# Mutations in an antibody Fv against a bacterial copper chaperone

The target is a bacterial copper chaperone, and the binder is an antibody Fv with a heavy chain (HC) and a light chain (LC).

Target sequence: MTITLTVNGMNCGHCTQTITKAIMAIDAKATVETDIPSKTVKVSTEVDREKISAAVVDAGYDVLSIV

Starting design: VH: EVQLVESGGGLVQPGGSLRLSCAASGFTISMKFMNWVRQAPGKGLEWVGEILKLGINVTTHYAESVKGRFTISRDDSKNSLYLQMNSLKTEDTAVYYCARTDIKDEDDDDENYHVNPWGQGTTVTVSS VL: DIVMTQTPLSLSVTPGQPASISCKSSQSVLWSKGKYLLNWVLQKPGQSPQRLIYEASNRDSGVPDRFSGSGSGTDFTLKISRVEAEDVGVYYCMQYAGLPTFGQGTKLEIK

Co-folded model of the target and the binder:
């Protein structure tokens, strides 16, 4: 499954590192593609979208939308 | 001891290609941001690009001046970073450094964070 | 891109006197977890760059305590309380709150 999160505050490489680490902590097999200009995080995972979103929020970033 | 050693520099004609290597020792490049930075003769430092690999997840970013021409890669088994430079221009003439850039975060137990993270540089000359 | 502006671009100092270098960013370099993602880097003549200060105010191992970094938001300062001959070189500020960028550099010389 692929979900796309729009994330507020992801404006640097280290932000992408933090977000990617948070997602991998709940699914080590997830693929995570970040794009700073569009503020998007594309996740290929078997984990529920709600848990993915919660992990990103717990890492300190606002999730504006999930597709 | 933390060490970064660049190699692969040389003389190349405009339009040519060159591949730089950076061998790391004293720390693993896994889970670390690694960077290429260059310095043209008599000029300041210019960031070229960065790479981060977290497991299977690879993220790269490039300066606008090199985007589409340069590609950063890494080989974790050799603890090494690479810069593939294509379509070289005379303005790419510089000393190229690899460098580590990290944030000291509560989740990072990198004991070597405070050690100087710059290599000695390798020289690329692009000239007719 | 976040533009880093250093002043002065050149500084000539009598040994034993203080020096101060300003670095201003076009945007805040404050990371969401409360750290300023700004480094100070020195390049001595004929040498590769070396980091002096990380996260705006923390000295790296082996850096003399006469070097100090301060600032917040968009305005940062590197101070040398008593300049020594070994301090000559070019000083750069560098941010990594966005895609990394450097200031133009400040050349420090001894009078």
């Amino acid at each position: 499954m692929t979900i796309t999160l729009t994330v507020n505050g992801m404006n640097c490489g280290h932000c992408t590192q933090t977000i990617t680490k948070a997602i991998m902590a709940i699914d080590a097999k997830a693929t995570v593609e970040t794009d700073i200009p569009s503020k998007t995080v594309k996740v290929s995972t078997e984990v529920d979208r709600e848990k993915i979103s919660a992990a990103v929020v717990d890492a300190g970033y606002d999730v504006l939308s999930i597709v | 001891e933390v060490q970064l050693v660049e190699s692969g520099g040389g003389l190349v004609q405009p339009g040519g290609s060159l591949r730089l290597s950076c061998a790391a020792s004293g720390f693993t490049i896994s889970m670390k941001f690694m960077n290429w930075v260059r310095q043209a003769p008599g000029k300041g430092l210019e960031w070229v690009g960065e790479i981060l690999k977290l497991g299977i997840n690879v993220t790269t970013h490039y300066a606008e001046s090199v985007k589409g021409r340069f590609t950063i890669s890494r080989d974790d088994s050799k603890n090494s970073l690479y810069l593939q430079m294509n379509s070289l221009k005379t303005e790419d003439t510089a000393v190229y450094y690899c460098a580590r850039t990290d944030i000291k975060d509560e989740d990072d137990d990198d004991e070597n964070y405070h050690v100087n993270p710059w290599g000695q540089g390798t020289t690329v000359t692009v000239s007719s | 891109d976040i533009v880093m502006t250093q002043t002065p671009l050149s500084l000539s100092v009598t040994p034993g006197q203080p020096a101060s270098i300003s670095c201003k960013s076009s945007q805040s370099v404050l990371w969401s977890k409360g750290k300023y993602l700004l480094n100070w880097v020195l390049q001595k003549p004929g040498q590769s760059p070396q980091r002096l200060i990380y996260e705006a105010s923390n000295r790296d191992s082996g850096v003399p305590d006469r070097f100090s970094g301060s600032g917040s938001g968009t305005d940062f300062t590197l101070k040398i309380s008593r300049v020594e001959a070994e301090d000559v070189g070019v000083y750069y500020c560098m941010q990594y709150a966005g895609l990394p960028t450097f200031g133009q550099g400040t050349k420090l010389e001894i009078k």

The site centres on the target helix running through Gly13, His14, Gln17, Thr20 and Met24. It also takes in the strand carrying Thr31 and Val32, and residues such as Ile36, Ala59 and Tyr61.

All structures and binding outcomes here are computed predictions, and none is a measurement. Binder residues are labelled HC or LC, and numbering is sequential along each chain.

## HC Asn57Met

Q: Would you expect HC Asn57Met to loosen the binder's hold on the target?

A: Yes, the predicted hold loosens. This CDR-H2 mutation trades a polar amide for a longer, nonpolar side chain. Neither version docks convincingly, so contacts cannot explain the difference. The starting sequence remains the working design.

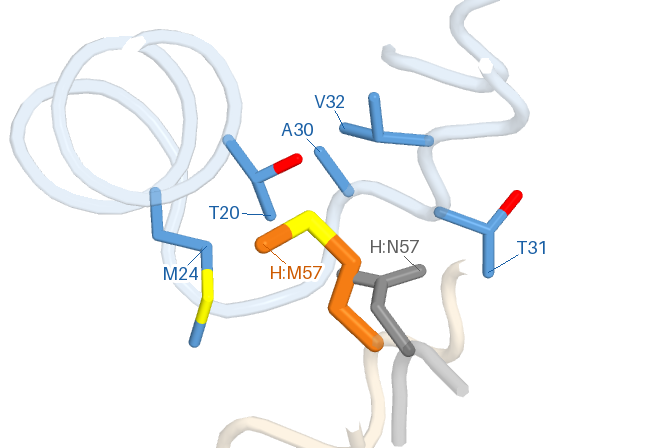
HC Asn57Met near target Thr20, Thr31 and Val32, with the old side chain gray, the new one orange and target residues blue. Each close-up shows one of several predicted models, with close polar atoms joined by dashes; the description keeps to bonds found in a majority of the models.

## LC Ser32Arg

Q: Should I expect LC Ser32Arg to leave binding intact, or change it?

A: Predicted binding changes for the better. The Fv now takes a well-defined position, in which this CDR-L1 arginine hydrogen-bonds to the backbone of target Ala59 and both bonds to and rests against target Tyr61. Its length probably reaches partners that serine cannot. The mutation joins the working design.

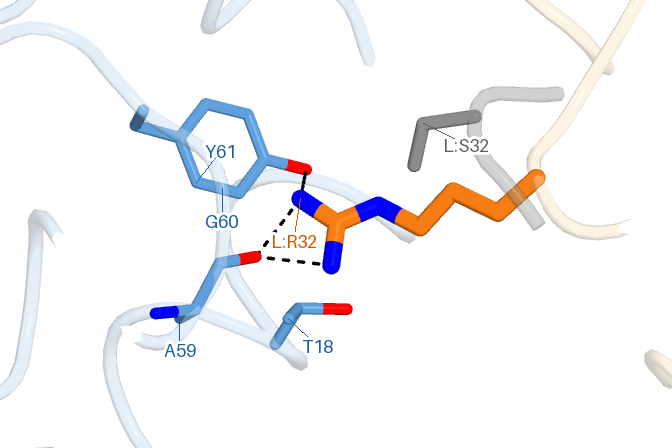
LC Ser32Arg near target Ala59, Gly60 and Tyr61, with the old binder laid onto the new pose.

## HC Gly55Arg and HC Ile56Trp

Q: Do HC Gly55Arg and HC Ile56Trp render the binder less effective?

A: Yes, it is predicted to be less effective. In CDR-H2, the glycine grazes target Met24 and the isoleucine lies against target Thr31, whereas the mutant cannot be placed reliably. Added bulk may crowd the loop, though either mutation could be responsible. Both are dropped.

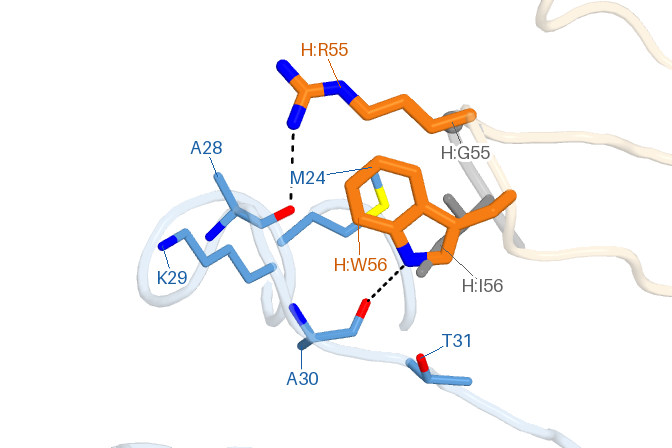
HC Gly55Arg and HC Ile56Trp near target Met24, Ala30 and Thr31.

## HC Phe33Arg

Q: How does HC Phe33Arg look for binding?

A: Unremarkable, with predicted binding about the same. The CDR-H1 phenylalanine covers target Gly13, His14 and Gln17. Arginine still lies against target Gly13 and His14, and hydrogen-bonds to target Gln17 and the Gly13 backbone. The LC Tyr96 backbone also gains a bond to target His14. These polar gains may merely offset the lost ring, and phenylalanine stays.

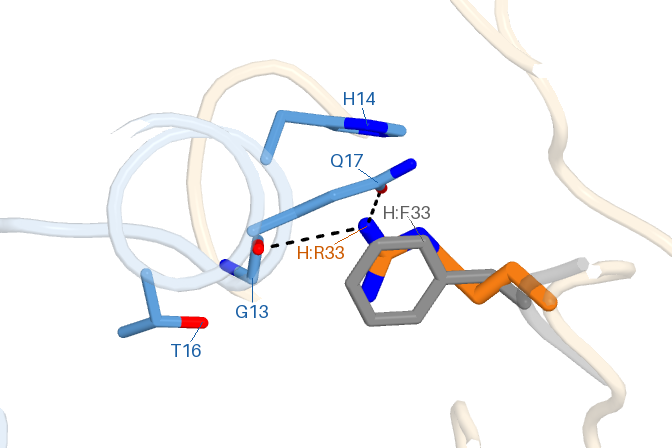
HC Phe33Arg beside target Gly13, His14 and Gln17.

## HC Asn57Tyr

Q: Before I order HC Asn57Tyr, does it hurt binding?

A: Yes, predicted binding suffers. In the working design, the asparagine nestles against target Thr20, Thr31 and Val32 and hydrogen-bonds to the target backbone at Ala30 and Val32. With tyrosine, no dependable arrangement emerges, probably because a large ring cannot reproduce the amide's fit to the strand. Asparagine stays.

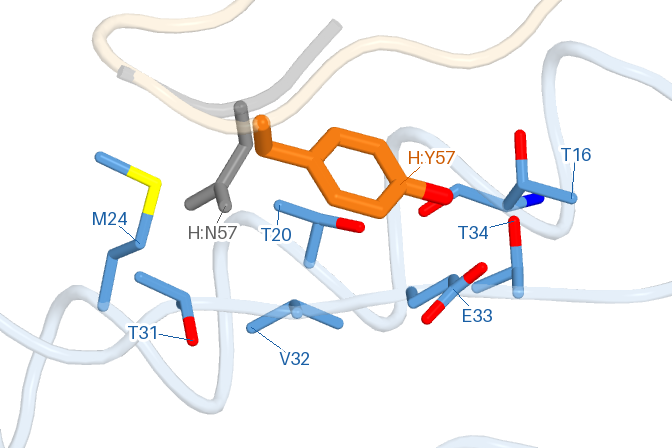
HC Asn57Tyr near target Thr20, Thr31 and Val32, with the mutant laid onto the earlier design's pose.

## HC Phe33Tyr and HC Asp108Glu

Q: Would HC Phe33Tyr with HC Asp108Glu make the binder better?

A: Probably not; the prediction is worse, and the docking becomes uncertain. Tyrosine adds a hydroxyl to the ring that meets target Gly13, His14 and Gln17, while glutamate lengthens a CDR-H3 residue with no lasting target contact. The hydroxyl may fit poorly, but its effect is not isolated. Neither mutation is kept.

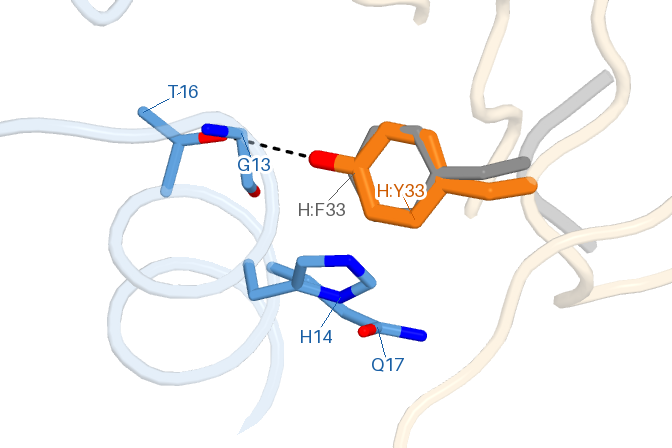
HC Phe33Tyr beside target Gly13, His14 and Gln17.

## HC Thr101Asn and LC Tyr96Phe

Q: Would you expect HC Thr101Asn with LC Tyr96Phe to loosen the hold?

A: No, the modelled hold tightens. Before and after, HC residue 101 in CDR-H3 brushes target His14, and the LC residue 96 ring in CDR-L3 leans on it. Meanwhile, LC Arg32 shifts its hydrogen bond from the backbone of target Ala59 to that of Gly60. These small differences do not clearly explain the gain. Both mutations are carried forward.

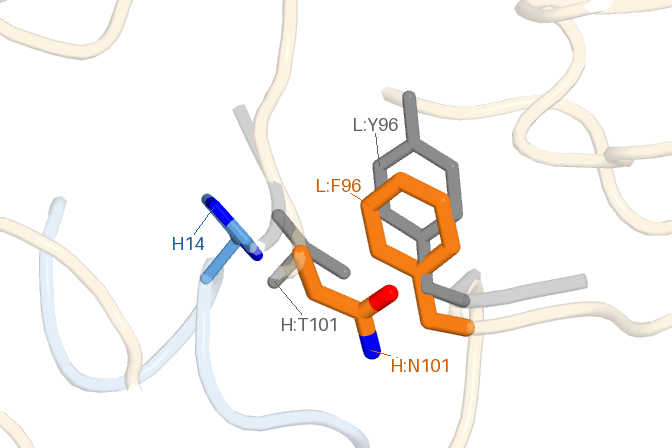
HC Thr101Asn and LC Tyr96Phe around target His14.

## LC Arg32Lys

Q: Should I expect LC Arg32Lys to leave binding intact, or change it?

A: It leaves predicted binding essentially intact. Lysine gives up arginine's hydrogen bonds to target Gly60 and Tyr61, and only skims target Thr18, Ala59 and Tyr61. A long, positive side chain may therefore matter more than those particular bonds. The working design keeps arginine.

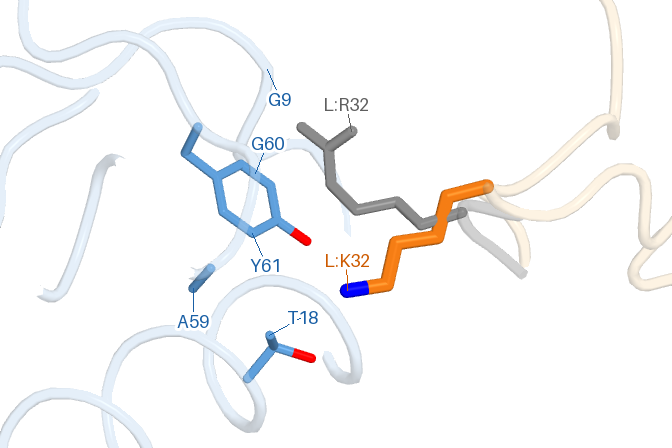
LC Arg32Lys near target Thr18, Ala59, Gly60 and Tyr61.

## LC Leu99His

Q: Does LC Leu99His render the binder less effective?

A: Yes, far less effective in the prediction. The CDR-L3 leucine makes glancing contact with target Asn11 and Ile36, and histidine makes none consistently. So small a loss hardly explains the drop; perhaps the more polar ring disturbs the loop. Leucine stays.

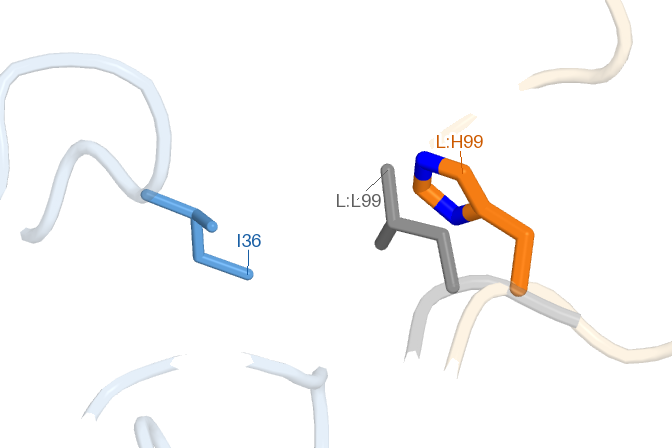
LC Leu99His near target Ile36.

## HC Phe33Met and HC Leu54Gln

Q: How do HC Phe33Met and HC Leu54Gln look for binding?

A: Promising: predicted binding improves. Methionine keeps phenylalanine's contact with target Gly13 and His14, but not Gln17. In CDR-H2, leucine spans target Gln17, Thr20, Lys21 and Met24, whereas glutamine covers only Gln17 and Thr20 but hydrogen-bonds to the target backbone at Gln17. LC Arg32 loses its bonds to target Gly60 and Tyr61. The new backbone bond may help, but neither mutation can be credited alone. Both are kept.

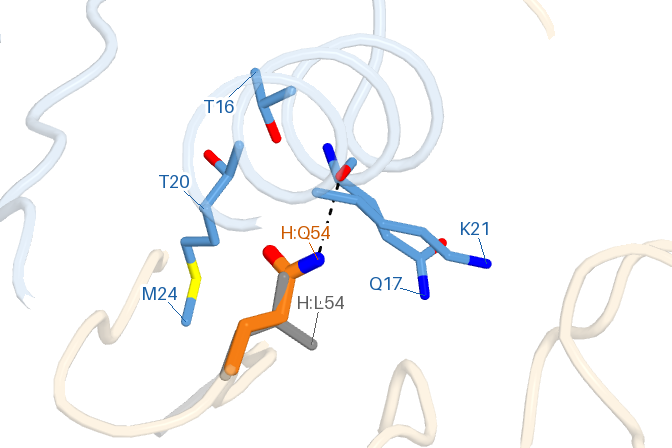
HC Leu54Gln beside target Gln17, Thr20, Lys21 and Met24.

## HC Met33Trp

Q: Before HC Met33Trp goes on the order sheet, does it hurt binding?

A: No, it is actually predicted to help. Tryptophan retains methionine's contact with target Gly13 and His14, and adds both packing and a hydrogen bond with target Gln17. A broad ring bearing a donor seems to suit this patch, even though the HC Asn101 backbone loses its bond to target His14. Tryptophan enters the working design.

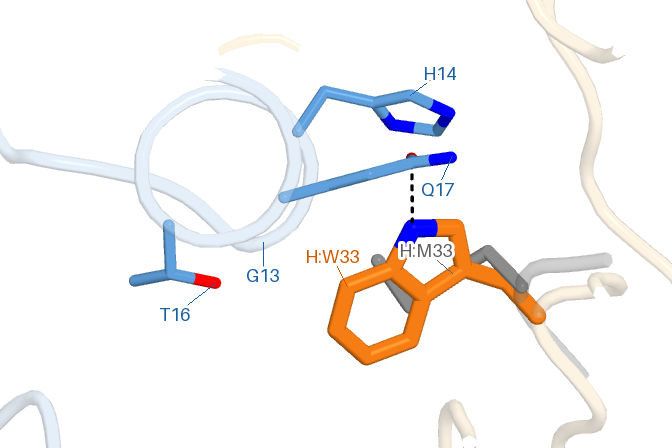
HC Met33Trp beside target Gly13, His14 and Gln17.

## HC Asn57Trp

Q: Would HC Asn57Trp make the binder better?

A: Probably not; the prediction is far worse. Tryptophan rests only on target Thr31, losing asparagine's other packing and its bonds to the target backbone at Ala30 and Val32. LC Trp31 also comes away from target Cys15. With methionine and tyrosine faring poorly too, this position appears to need a compact amide. Asparagine stays.

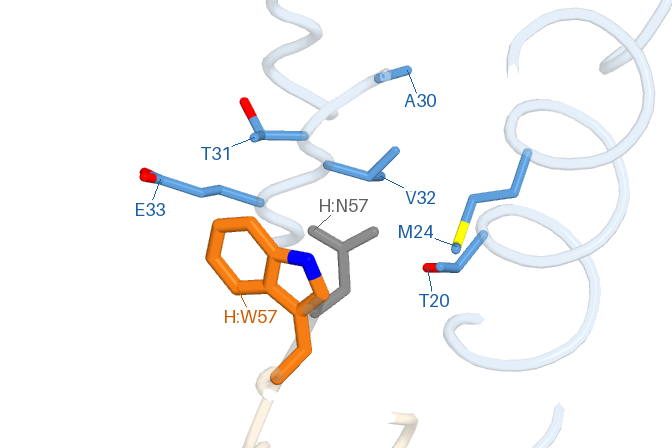
HC Asn57Trp near target Thr20, Ala30, Thr31 and Val32.

## HC Asp102Thr

Q: Would you expect HC Asp102Thr to loosen the hold?

A: No, the computed hold tightens. Neither side chain makes sustained contact with the target, so contacts offer no explanation. Removing a charge from the very acidic CDR-H3 might ease repulsion within the loop. Threonine is carried forward.

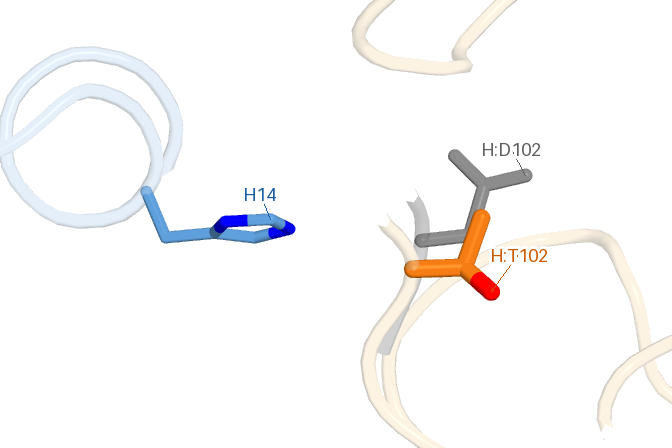
HC Asp102Thr shown with target His14.

## HC Ile103Val

Q: Should I expect HC Ile103Val to leave binding intact, or change it?

A: Predicted binding changes greatly for the worse. Valine, like isoleucine, sits against target His14 from CDR-H3, but LC Arg32 loses a bond to the target Ala59 backbone that is present again in the working design. The shorter side chain may let the interface shift, although the contacts explain the size of the drop poorly. Isoleucine stays.

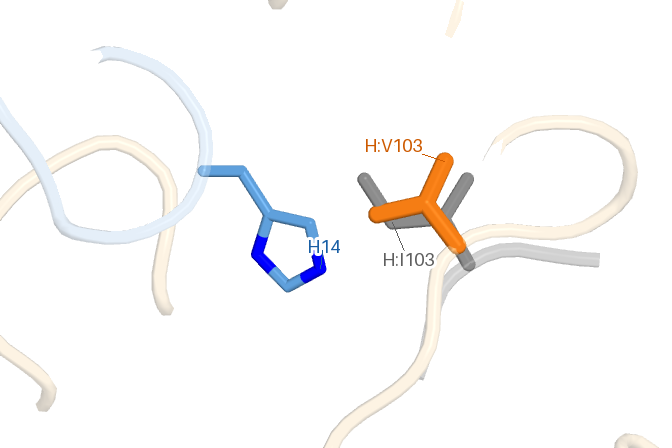
HC Ile103Val beside target His14.

## HC Gln54Ile and HC Gly55Gln

Q: Do HC Gln54Ile and HC Gly55Gln render the binder less effective?

A: No; it is predicted to be about equally effective. Isoleucine gives up the packing and backbone bond at target Gln17 and lies along target Thr20, Lys21 and Met24. The new glutamine presses on target Met24, which glycine only grazes. Extra packing may balance the lost bond. The working design is unchanged.

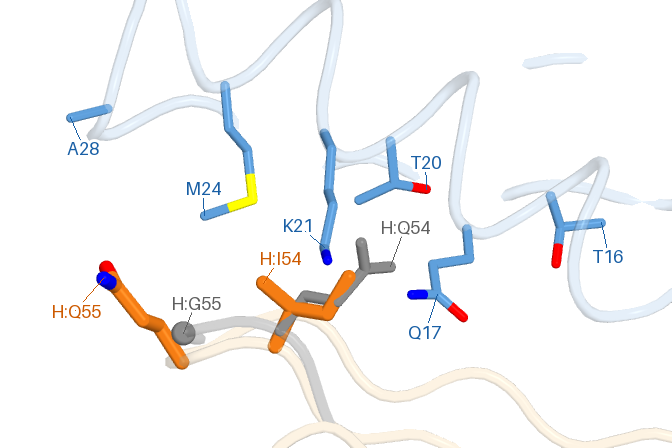
HC Gln54Ile and HC Gly55Gln near target Gln17, Thr20, Lys21 and Met24.

## HC Asn101Asp and LC Gly98Thr

Q: How do HC Asn101Asp and LC Gly98Thr look for binding?

A: Poor; predicted binding deteriorates sharply. Aspartate loses asparagine's faint contact with target His14, while threonine in CDR-L3 skims target Asn11 and Cys12 as glycine does. LC Trp31 gains contact with target Cys12, but HC Asp107 loses its hydrogen bond to target His14. Either added charge in CDR-H3 or lost flexibility in CDR-L3 could be responsible. Neither mutation is kept.

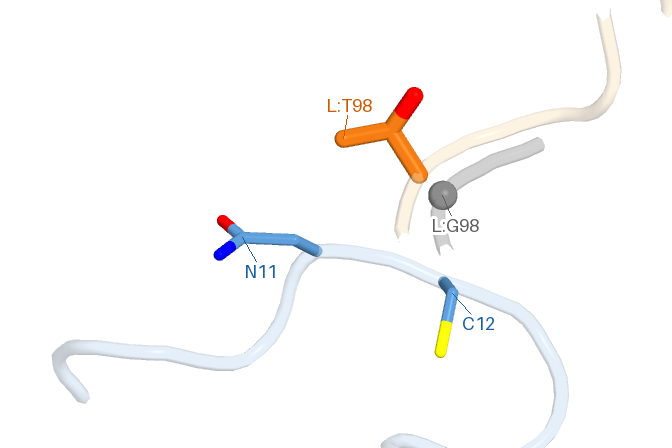
LC Gly98Thr near target Asn11 and Cys12.

## What this target wants from a binder

The best design overall is the working design after HC Asp102Thr, which also carries HC Phe33Trp, HC Leu54Gln, HC Thr101Asn, LC Ser32Arg and LC Tyr96Phe. It ranks far above the start in predicted binding, with a confidently modelled interface.

Final design: VH: EVQLVESGGGLVQPGGSLRLSCAASGFTISMKWMNWVRQAPGKGLEWVGEILKQGINVTTHYAESVKGRFTISRDDSKNSLYLQMNSLKTEDTAVYYCARNTIKDEDDDDENYHVNPWGQGTTVTVSS VL: DIVMTQTPLSLSVTPGQPASISCKSSQSVLWRKGKYLLNWVLQKPGQSPQRLIYEASNRDSGVPDRFSGSGSGTDFTLKISRVEAEDVGVYYCMQFAGLPTFGQGTKLEIK

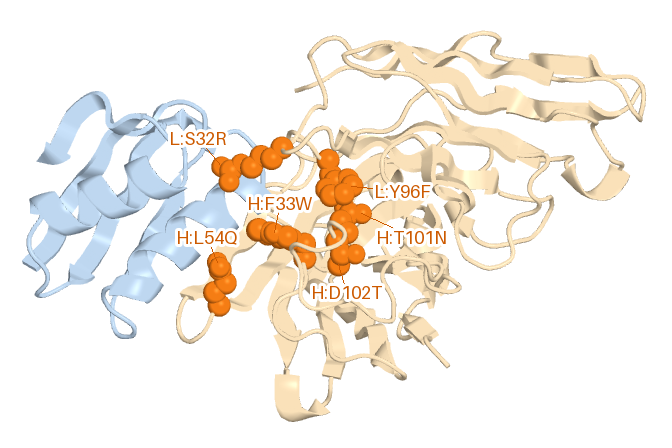
The whole final complex, with the target pale blue, the binder pale orange and side chains that differ from the start as orange spheres.

The predictions favor surrounding target His14 with aromatic and nonpolar side chains, namely HC Trp33, HC Ile103, LC Trp31 and LC Phe96, with HC Asp107 as a hydrogen-bond partner. Further along the helix, HC Trp33, HC Leu52 and HC Gln54 engage target Gln17, though HC Ile54 paired with HC Gln55 does about as well.

At the strand, they favor the compact HC Asn57 bonded to the target backbone, with framework HC His61 resting on target Ile36. Near target Ala59 and Tyr61, they favor arginine or lysine at LC position 32. Away from direct contact, they prefer threonine to aspartate at HC position 102.

The predictions argue against larger side chains at HC position 57, valine at HC position 103 and histidine at LC position 99. They also disfavor, as pairs, HC Gly55Arg with HC Ile56Trp, HC Phe33Tyr with HC Asp108Glu, and HC Asn101Asp with LC Gly98Thr.